# Side-chain replacements in a minibinder against GrpE

The target is the nucleotide exchange factor GrpE from a Thermoproteota archaeon.

Target sequence: MSDDFEVEVKKFEARFERFMDKEKDFTQALEKCVRELKEICSELNKMRAEASQSEQKIVELRLRVLKALNNIFLKESEVEHEKSHLLESYGLLLLALEESFKLKQ

Starting binder sequence: MKKAKKAANEIEDMIDETAAQPGTTPKEKKKIKKIKKQLKKDVKKVEKIPGISDLDGQKLVVKIPAVVVLQLLDL

The predicted pose of the binder on its target:
């Protein structure tokens, strides 16, 4: 029974580390989006200054914004998924601890 | 949130540059002014959300200028 508790501790620690990694990925996606937005604005302003703006290039820039937003959404989804597993693991850990106390009685 | 707010201010400055381009019409300048005003308003709203986590706040402050850039591209 103490082995069951120790197993659940190891599982929780692994889930916590995965959750932290996904939060890091999400933060990086936000930073990447900011860089992409600055590049897109710079490209737009250059095209306007040179009178070289085209519909094809505007569509390309719009797609880049949408891709950056989609990447943020995907990384956020991964954080929520891992958070759900972390919370489940915490619940199982508490049950294992409760059973450990019962066996001592 | 500080870095995300700084990013929103930088995008605002780049929007001002768009309005300053010689090919930008008076009608477009008016639309850009409205877009800029909305950007400022929306960022301030996020700062006022009670209990918002730092990550959720950062997401919203980055998403707002992304939507604004899409509007700018529609001009």
């Amino acid at each position: 029974m103490s082995d069951d508790f120790e197993v659940e501790v190891k599982k929780f620690e692994a889930r916590f580390e995965r959750f932290m990694d996904k939060e890091k990925d999400f933060t990086q996606a936000l930073e990447k989006c900011v860089r992409e937005l600055k590049e897109i604005c710079s490209e737009l302003n250059k095209m306007r200054a040179e009178a070289s703006q085209s519909e094809q290039k505007i569509v390309e820039l719009r797609l880049r914004v949408l891709k950056a937003l989609n990447n943020i959404f995907l990384k956020e989804s991964e954080v929520e998924h891992e958070k759900s597993h972390l919370l489940e693991s915490y619940g199982l850990l508490l049950l294992a601890l409760e059973e450990s106390f019962k066996l001592k009685q | 949130m500080k870095k995300a707010k700084k990013a929103a201010n930088e995008i605002e400055d780049m929007i001002d540059e768009t309005a300053a381009q010689p090919g930008t019409t008076p009608k477009e300048k008016k639309k850009i002014k409205k877009i800029k005003k909305q950007l400022k308003k929306d960022v301030k709203k996020v700062e006022k959300i009670p209990g918002i986590s730092d990550l959720d706040g950062q997401k919203l402050v980055v998403k707002i200028p992304a939507v604004v850039v899409l509007q700018l591209l529609d001009l």

All structures and binding effects here are model predictions, and experiments might show something different.

## L72Y

The L72Y mutant is a far poorer predicted binder than the starting design. Leu72, in the binder's third helix, packs against target Leu44. With tyrosine there, the model finds no reliable binding arrangement, so the new contacts are unknown. A large ring with a polar hydroxyl may be hard to accommodate beside this hydrophobic residue. Leu72 is kept.

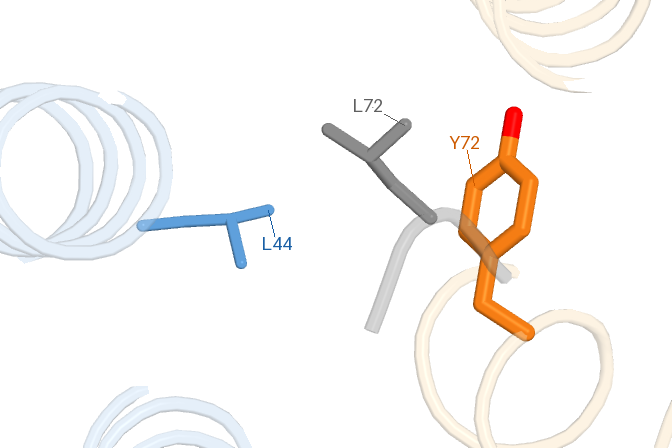
L72Y laid onto the earlier design's pose near target Leu44, with the old side chain gray, the new one orange and the target's residues blue. Each close-up shows one of several predicted models, with close polar atoms joined by dashes; some don't hold up in repeat predictions, and the text doesn't count them.

## T18M

Replacing Thr18 in the binder's first helix with methionine is predicted to be strongly deleterious. Threonine hydrogen-bonds to target Asn45 and lies against Arg48, whereas the mutant cannot be placed on the target with confidence. Methionine is longer and has no hydroxyl, so this polar spot probably prefers a compact hydrogen-bonding group. The starting sequence remains the best design so far.

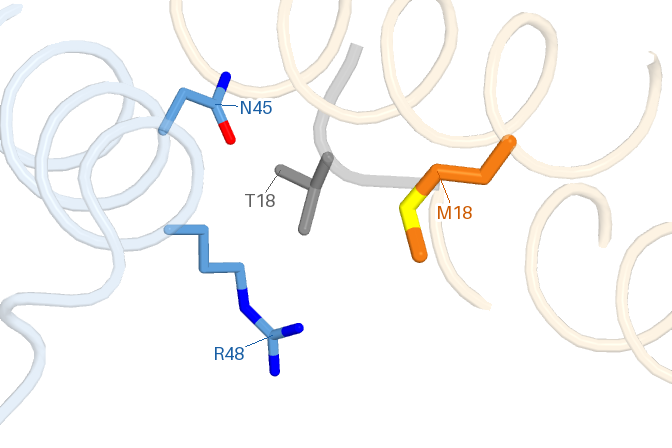
T18M laid onto the earlier design's pose, with target Asn45 and Arg48.

## K59V

K59V, in the third helix, is predicted to be beneficial. Lysine packs against target Phe26 and Glu76 and forms a salt bridge with the latter. Valine gives up the salt bridge but still touches both residues, and it adds target Ile72. A compact nonpolar group plausibly suits these partly hydrophobic surroundings. However, contacts also shift at binder Gln21, Leu55 and elsewhere, so the gain may depend on how the whole binder settles. K59V is carried forward.

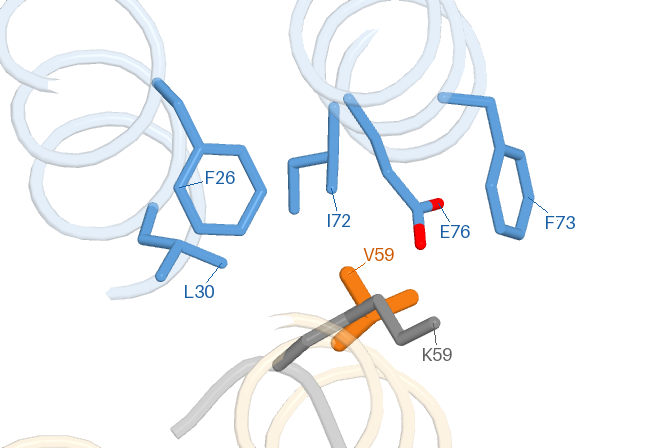
K59V with target Phe26, Leu30, Ile72, Phe73 and Glu76.

## G23S

Adding G23S gives a mutant that ranks better than the best design so far. Position 23 lies in the loop after the binder's first helix, and glycine and serine alike only graze target Arg48. Nearby, binder Gln21 loses its packing on Arg48 and gains a hydrogen bond to the backbone of target Asn45, while binder Thr18 gains contact with Arg48. Serine allows fewer backbone conformations than glycine and may help indirectly by shaping the loop. The design now carries K59V/G23S.

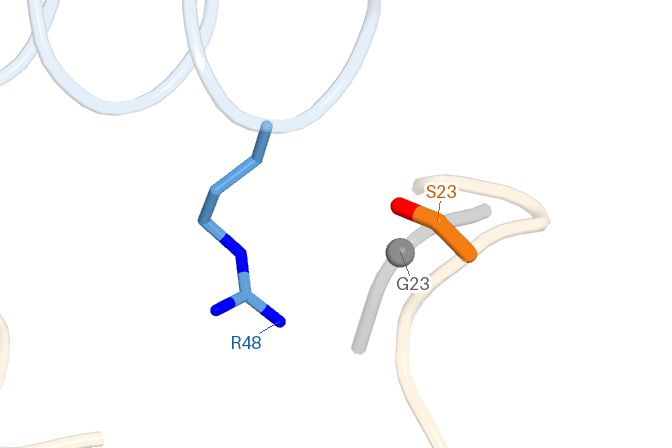
G23S beside target Arg48.

## Q58Y

By the model, Q58Y makes the design much less likely to bind. Gln58, in the third helix, rests against target Phe26 and Leu30. Tyrosine keeps Leu30 but trades Phe26 for Glu31, and binder Glu17 loses a hydrogen bond to target Asn45. The rigid ring may fit poorly where the slimmer glutamine lies, and a new salt bridge from binder Lys63 to target Glu76 does not rescue the mutant. Gln58 stays.

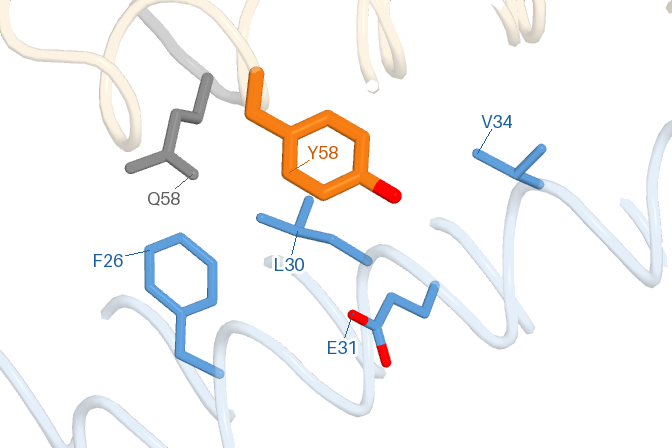
Q58Y with target Phe26, Leu30, Glu31 and Val34.

## K63F

Phenylalanine in place of Lys63, also in the third helix, is predicted to be harmful. Lysine makes only marginal contact with target Leu69 in this design, while the ring packs against both Leu69 and Phe73. That looks like a good hydrophobic match, but binder Met14 and Glu17 lose hydrogen bonds to target Asn45, and binder Val62 leaves target Val34. The local gain may come at the expense of the wider fit, and the replacement is dropped.

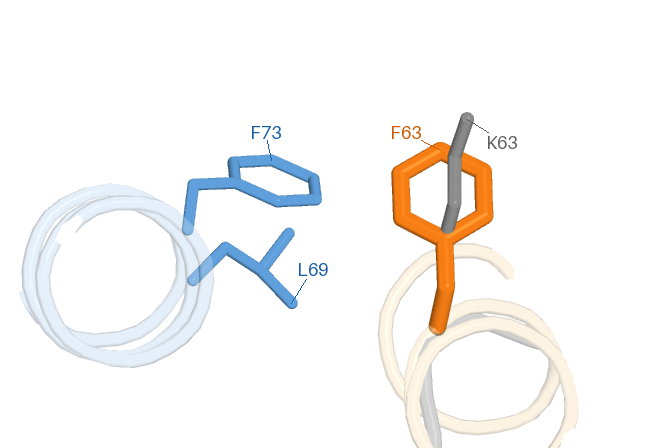
K63F with target Leu69 and Phe73.

## P65A

The P65A mutant is a better predicted binder than the best design so far. Pro65 sits within the third helix and packs against target Leu37, which alanine scarcely reaches, so direct contact does not explain the gain. Proline lacks the amide hydrogen needed for regular helical bonding, and alanine may let the helix lie more favorably. Consistent with this, binder Val59 gains target Leu30, and binder Lys63 now packs on target Phe73 and forms a salt bridge with Glu76. K59V/G23S/P65A becomes the best design so far.

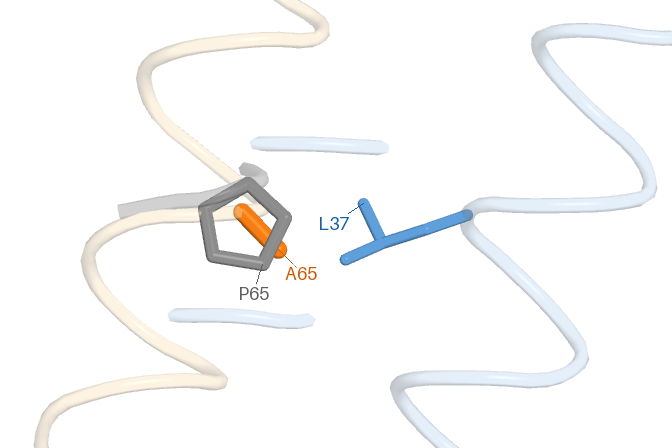
P65A next to target Leu37.

## L75F

L75F, at the binder's C-terminus, is predicted to be neutral. Leucine and phenylalanine both merely brush target Arg48, although binder Gln21 picks up contact with that residue in the mutant. A larger hydrophobic group seems to have little to offer at the edge of the interface, and Leu75 is retained.

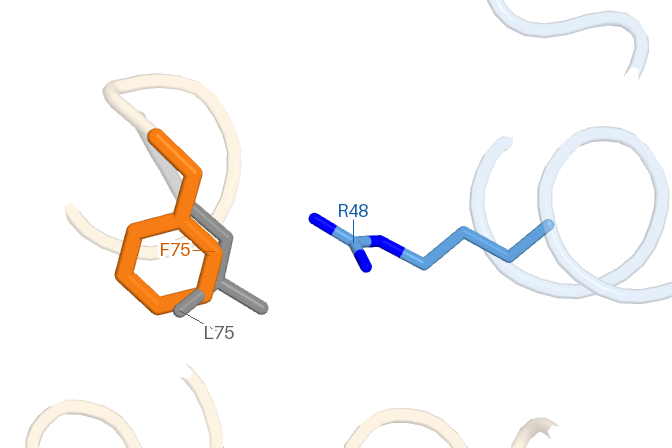
L75F near target Arg48.

## L73K

With L73K, the design ranks far worse. Leu73, near the end of the third helix, nestles among target Ile40, Leu44, Ile58, Leu61 and Arg62. Lysine keeps only Ile58 and Arg62. It brings a positive charge to a largely hydrophobic pocket, next to an arginine, and the loss of nonpolar packing probably adds to that cost. The distant salt bridge between binder Lys63 and target Glu76 also disappears. Leu73 is kept.

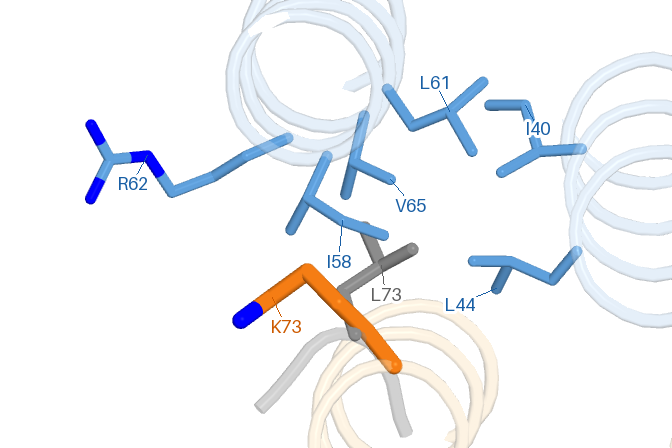
L73K with target Ile40, Leu44, Ile58, Leu61, Arg62 and Val65.

## L72F

The L72F replacement is predicted to be harmless, though it brings no gain. Phenylalanine keeps leucine's contact with target Leu44 and adds Cys41, while binder Leu73 loses target Ile58 and binder Thr24 loses its hydrogen bond to target Arg48. An aromatic ring can thus fit at position 72, which points to the hydroxyl as a possible problem in L72Y. That comparison is uncertain, because tyrosine was tested in the starting design. Leu72 stays.

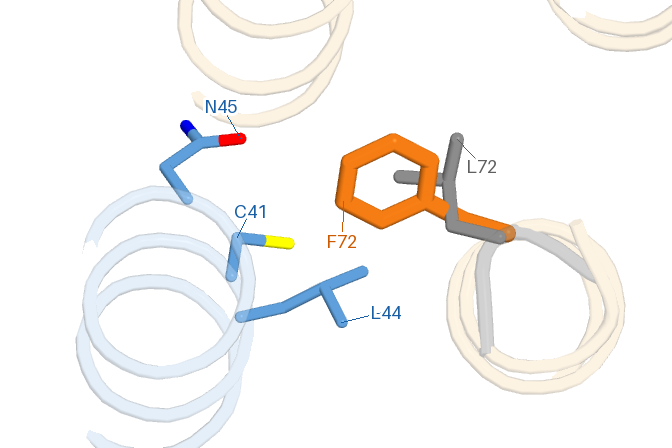
L72F with target Cys41, Leu44 and Asn45.

## E17D

Shortening Glu17 to aspartate in the first helix leaves the ranking essentially unchanged. Both acids make only glancing contact with target Asn45, and no other contacts change. The length of this side chain appears to matter little in the present design, and E17D is not adopted.

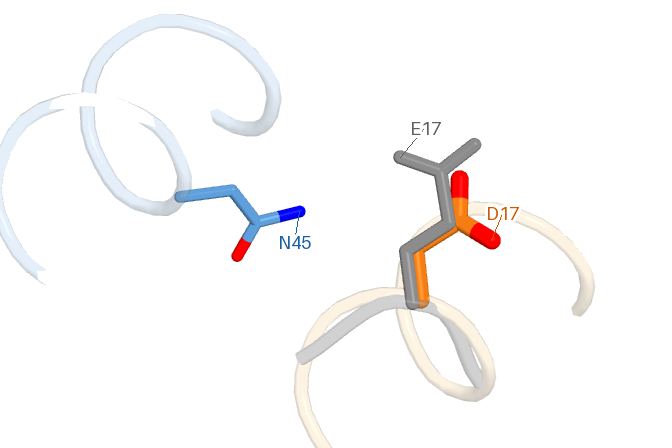
E17D beside target Asn45.

## M14V

By the model, the M14V mutant is about as likely to bind as the best design so far. Met14, in the first helix, lies against target Cys41 and Ser42. The shorter valine reaches only Cys41, and binder Ala7 loses target Val34. A modest nonpolar contact with Cys41 seems sufficient here, but with nothing gained, methionine remains.

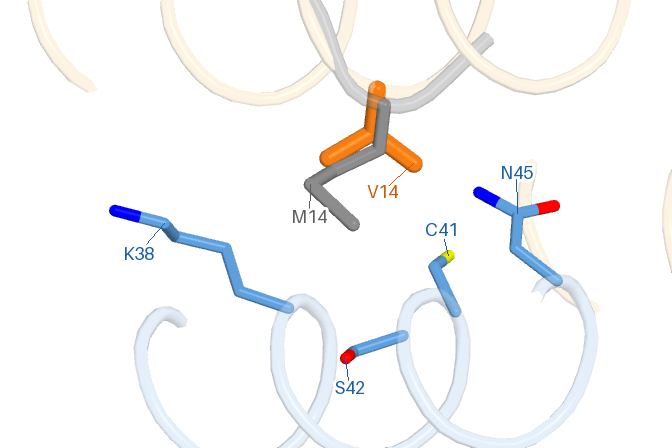
M14V with target Lys38, Cys41, Ser42 and Asn45.

## D74T

For D74T, at the end of the third helix, the predicted effect is neutral. Aspartate forms a salt bridge with target Arg62, which threonine hardly touches. Binder Leu73 gains a backbone hydrogen bond with the same arginine. Either this compensates or the salt bridge contributes little, as is common for ion pairs exposed to water. Asp74 is retained.

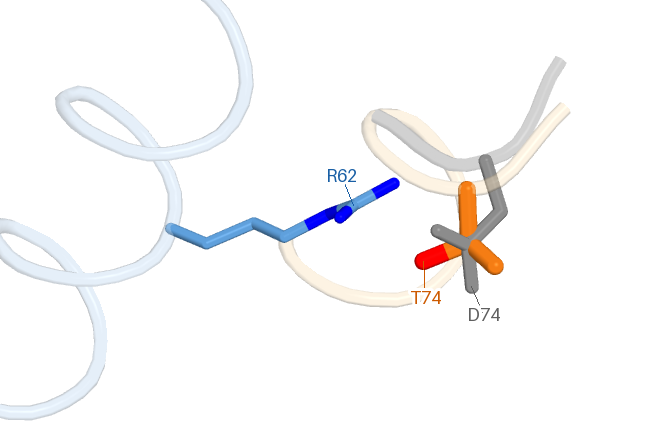
D74T next to target Arg62.

## V59K

Restoring the original lysine with V59K gives a mutant that ranks about the same as the best design so far. Like valine, lysine packs against target Phe26 and Leu30, and it also recovers the salt bridge with Glu76. Binder Val69 loses contact with target Val65. Valine's earlier advantage therefore seems to depend on context: with G23S/P65A in place, lysine's hydrocarbon stem may serve equally well. Val59 stays.

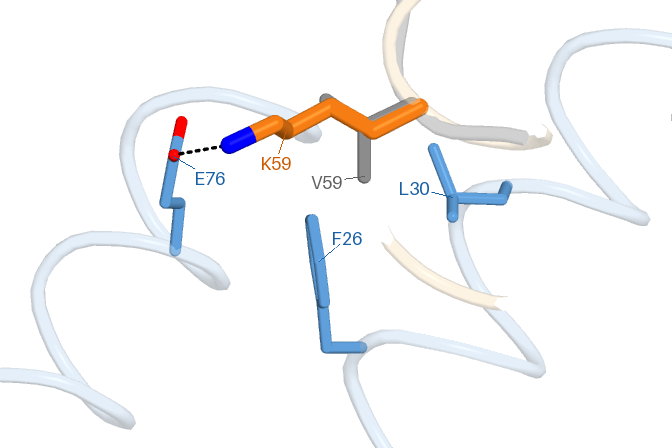
V59K with target Phe26, Leu30 and Glu76.

## Q21M

Q21M, in the loop after the first helix, is predicted to be neither helpful nor harmful. Glutamine packs against target Asn45 and hydrogen-bonds to its backbone. Methionine cannot keep that bond, but it stretches across Asn45, Arg48 and Ala49. Broader packing may offset the lost polar contact, and the replacement is not carried forward.

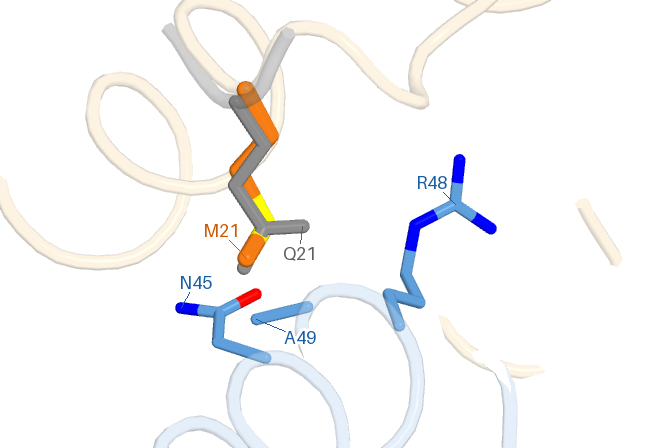
Q21M with target Asn45, Arg48 and Ala49.

## K63G

The K63G mutant is a much poorer predicted binder. In the best design so far, Lys63 lays its side chain against target Phe73 and pairs its charge with Glu76. Glycine makes no persistent contact with the target and also tends to destabilize helices, so both effects may contribute. Since phenylalanine also ranked worse in an earlier design, lysine's combination of flexibility, nonpolar stem and charged tip appears to suit this site. It is kept.

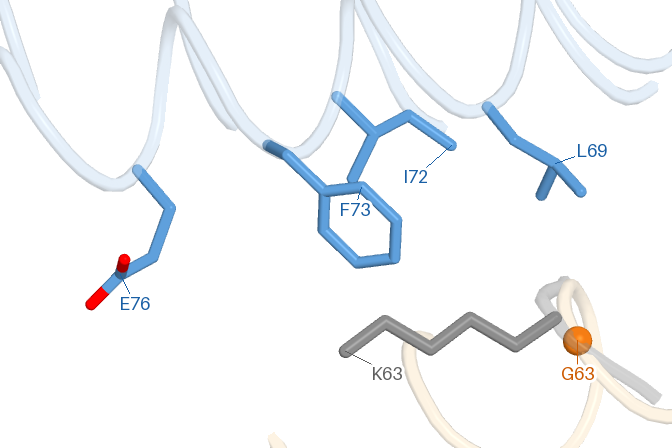
K63G with target Leu69, Ile72, Phe73 and Glu76.

## D74K

Reversing the charge at position 74 with D74K is predicted to be harmless. The salt bridge with target Arg62 gives way to lysine packing against the arginine, with like charges close together. Together with D74T, this suggests that the original ion pair is dispensable. Nothing is gained, so Asp74 remains.

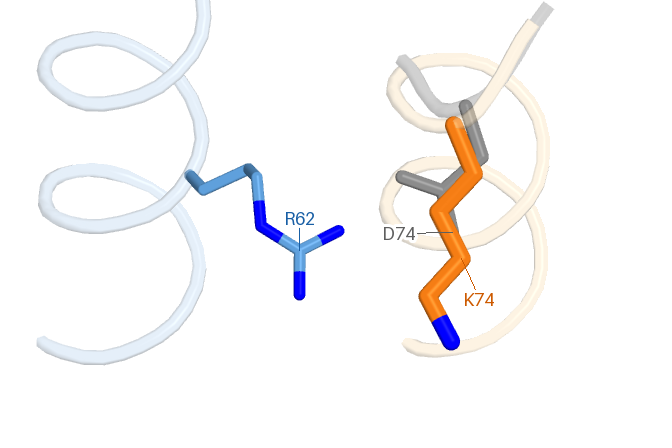
D74K beside target Arg62.

## The resulting design

The best design overall is K59V/G23S/P65A, a far better predicted binder than the starting design, with a confidently modelled interface.

Final binder sequence: MKKAKKAANEIEDMIDETAAQPSTTPKEKKKIKKIKKQLKKDVKKVEKIPGISDLDGQVLVVKIAAVVVLQLLDL

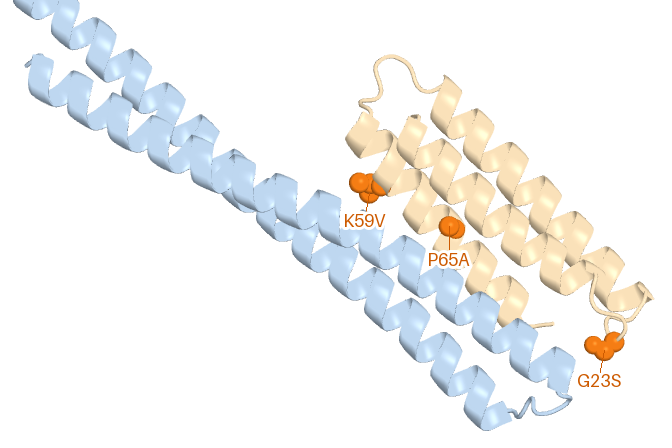
The whole final complex, with the target pale blue, the binder pale orange and the side chains that differ from the start as orange spheres.

## What this target wants from a binder

The predictions favor a binder helix that lays nonpolar side chains along the target's helical surface. Binder Leu55, Val59 and Val62 cover the region around target Phe26 and Leu30, while Ala66, Val69 and Leu70 continue past Leu37 and Val65. Of these, only position 59 was varied, and it accepts valine or lysine in the improved design. Leu73 appears to anchor the far end in the pocket around target Ile40, Leu44, Ile58 and Leu61, and position 72 suits leucine or phenylalanine.

Among the polar contacts, the model favors threonine at binder position 18 against target Asn45 and Arg48, lysine at 63 against Phe73 and Glu76, and glutamine at 58 against Leu30. It also prefers alanine to proline at 65 and serine to glycine at 23, probably for their effects on the backbone. Positions 14, 17, 21, 74 and 75 tolerate the replacements tried.

The replacements to avoid, by these predictions, are lysine at 73, tyrosine at 58 or 72, methionine at 18, and glycine or phenylalanine at 63. An added contact or salt bridge is not enough to make a design rank better, and each replacement has to be judged by the fit of the whole interface.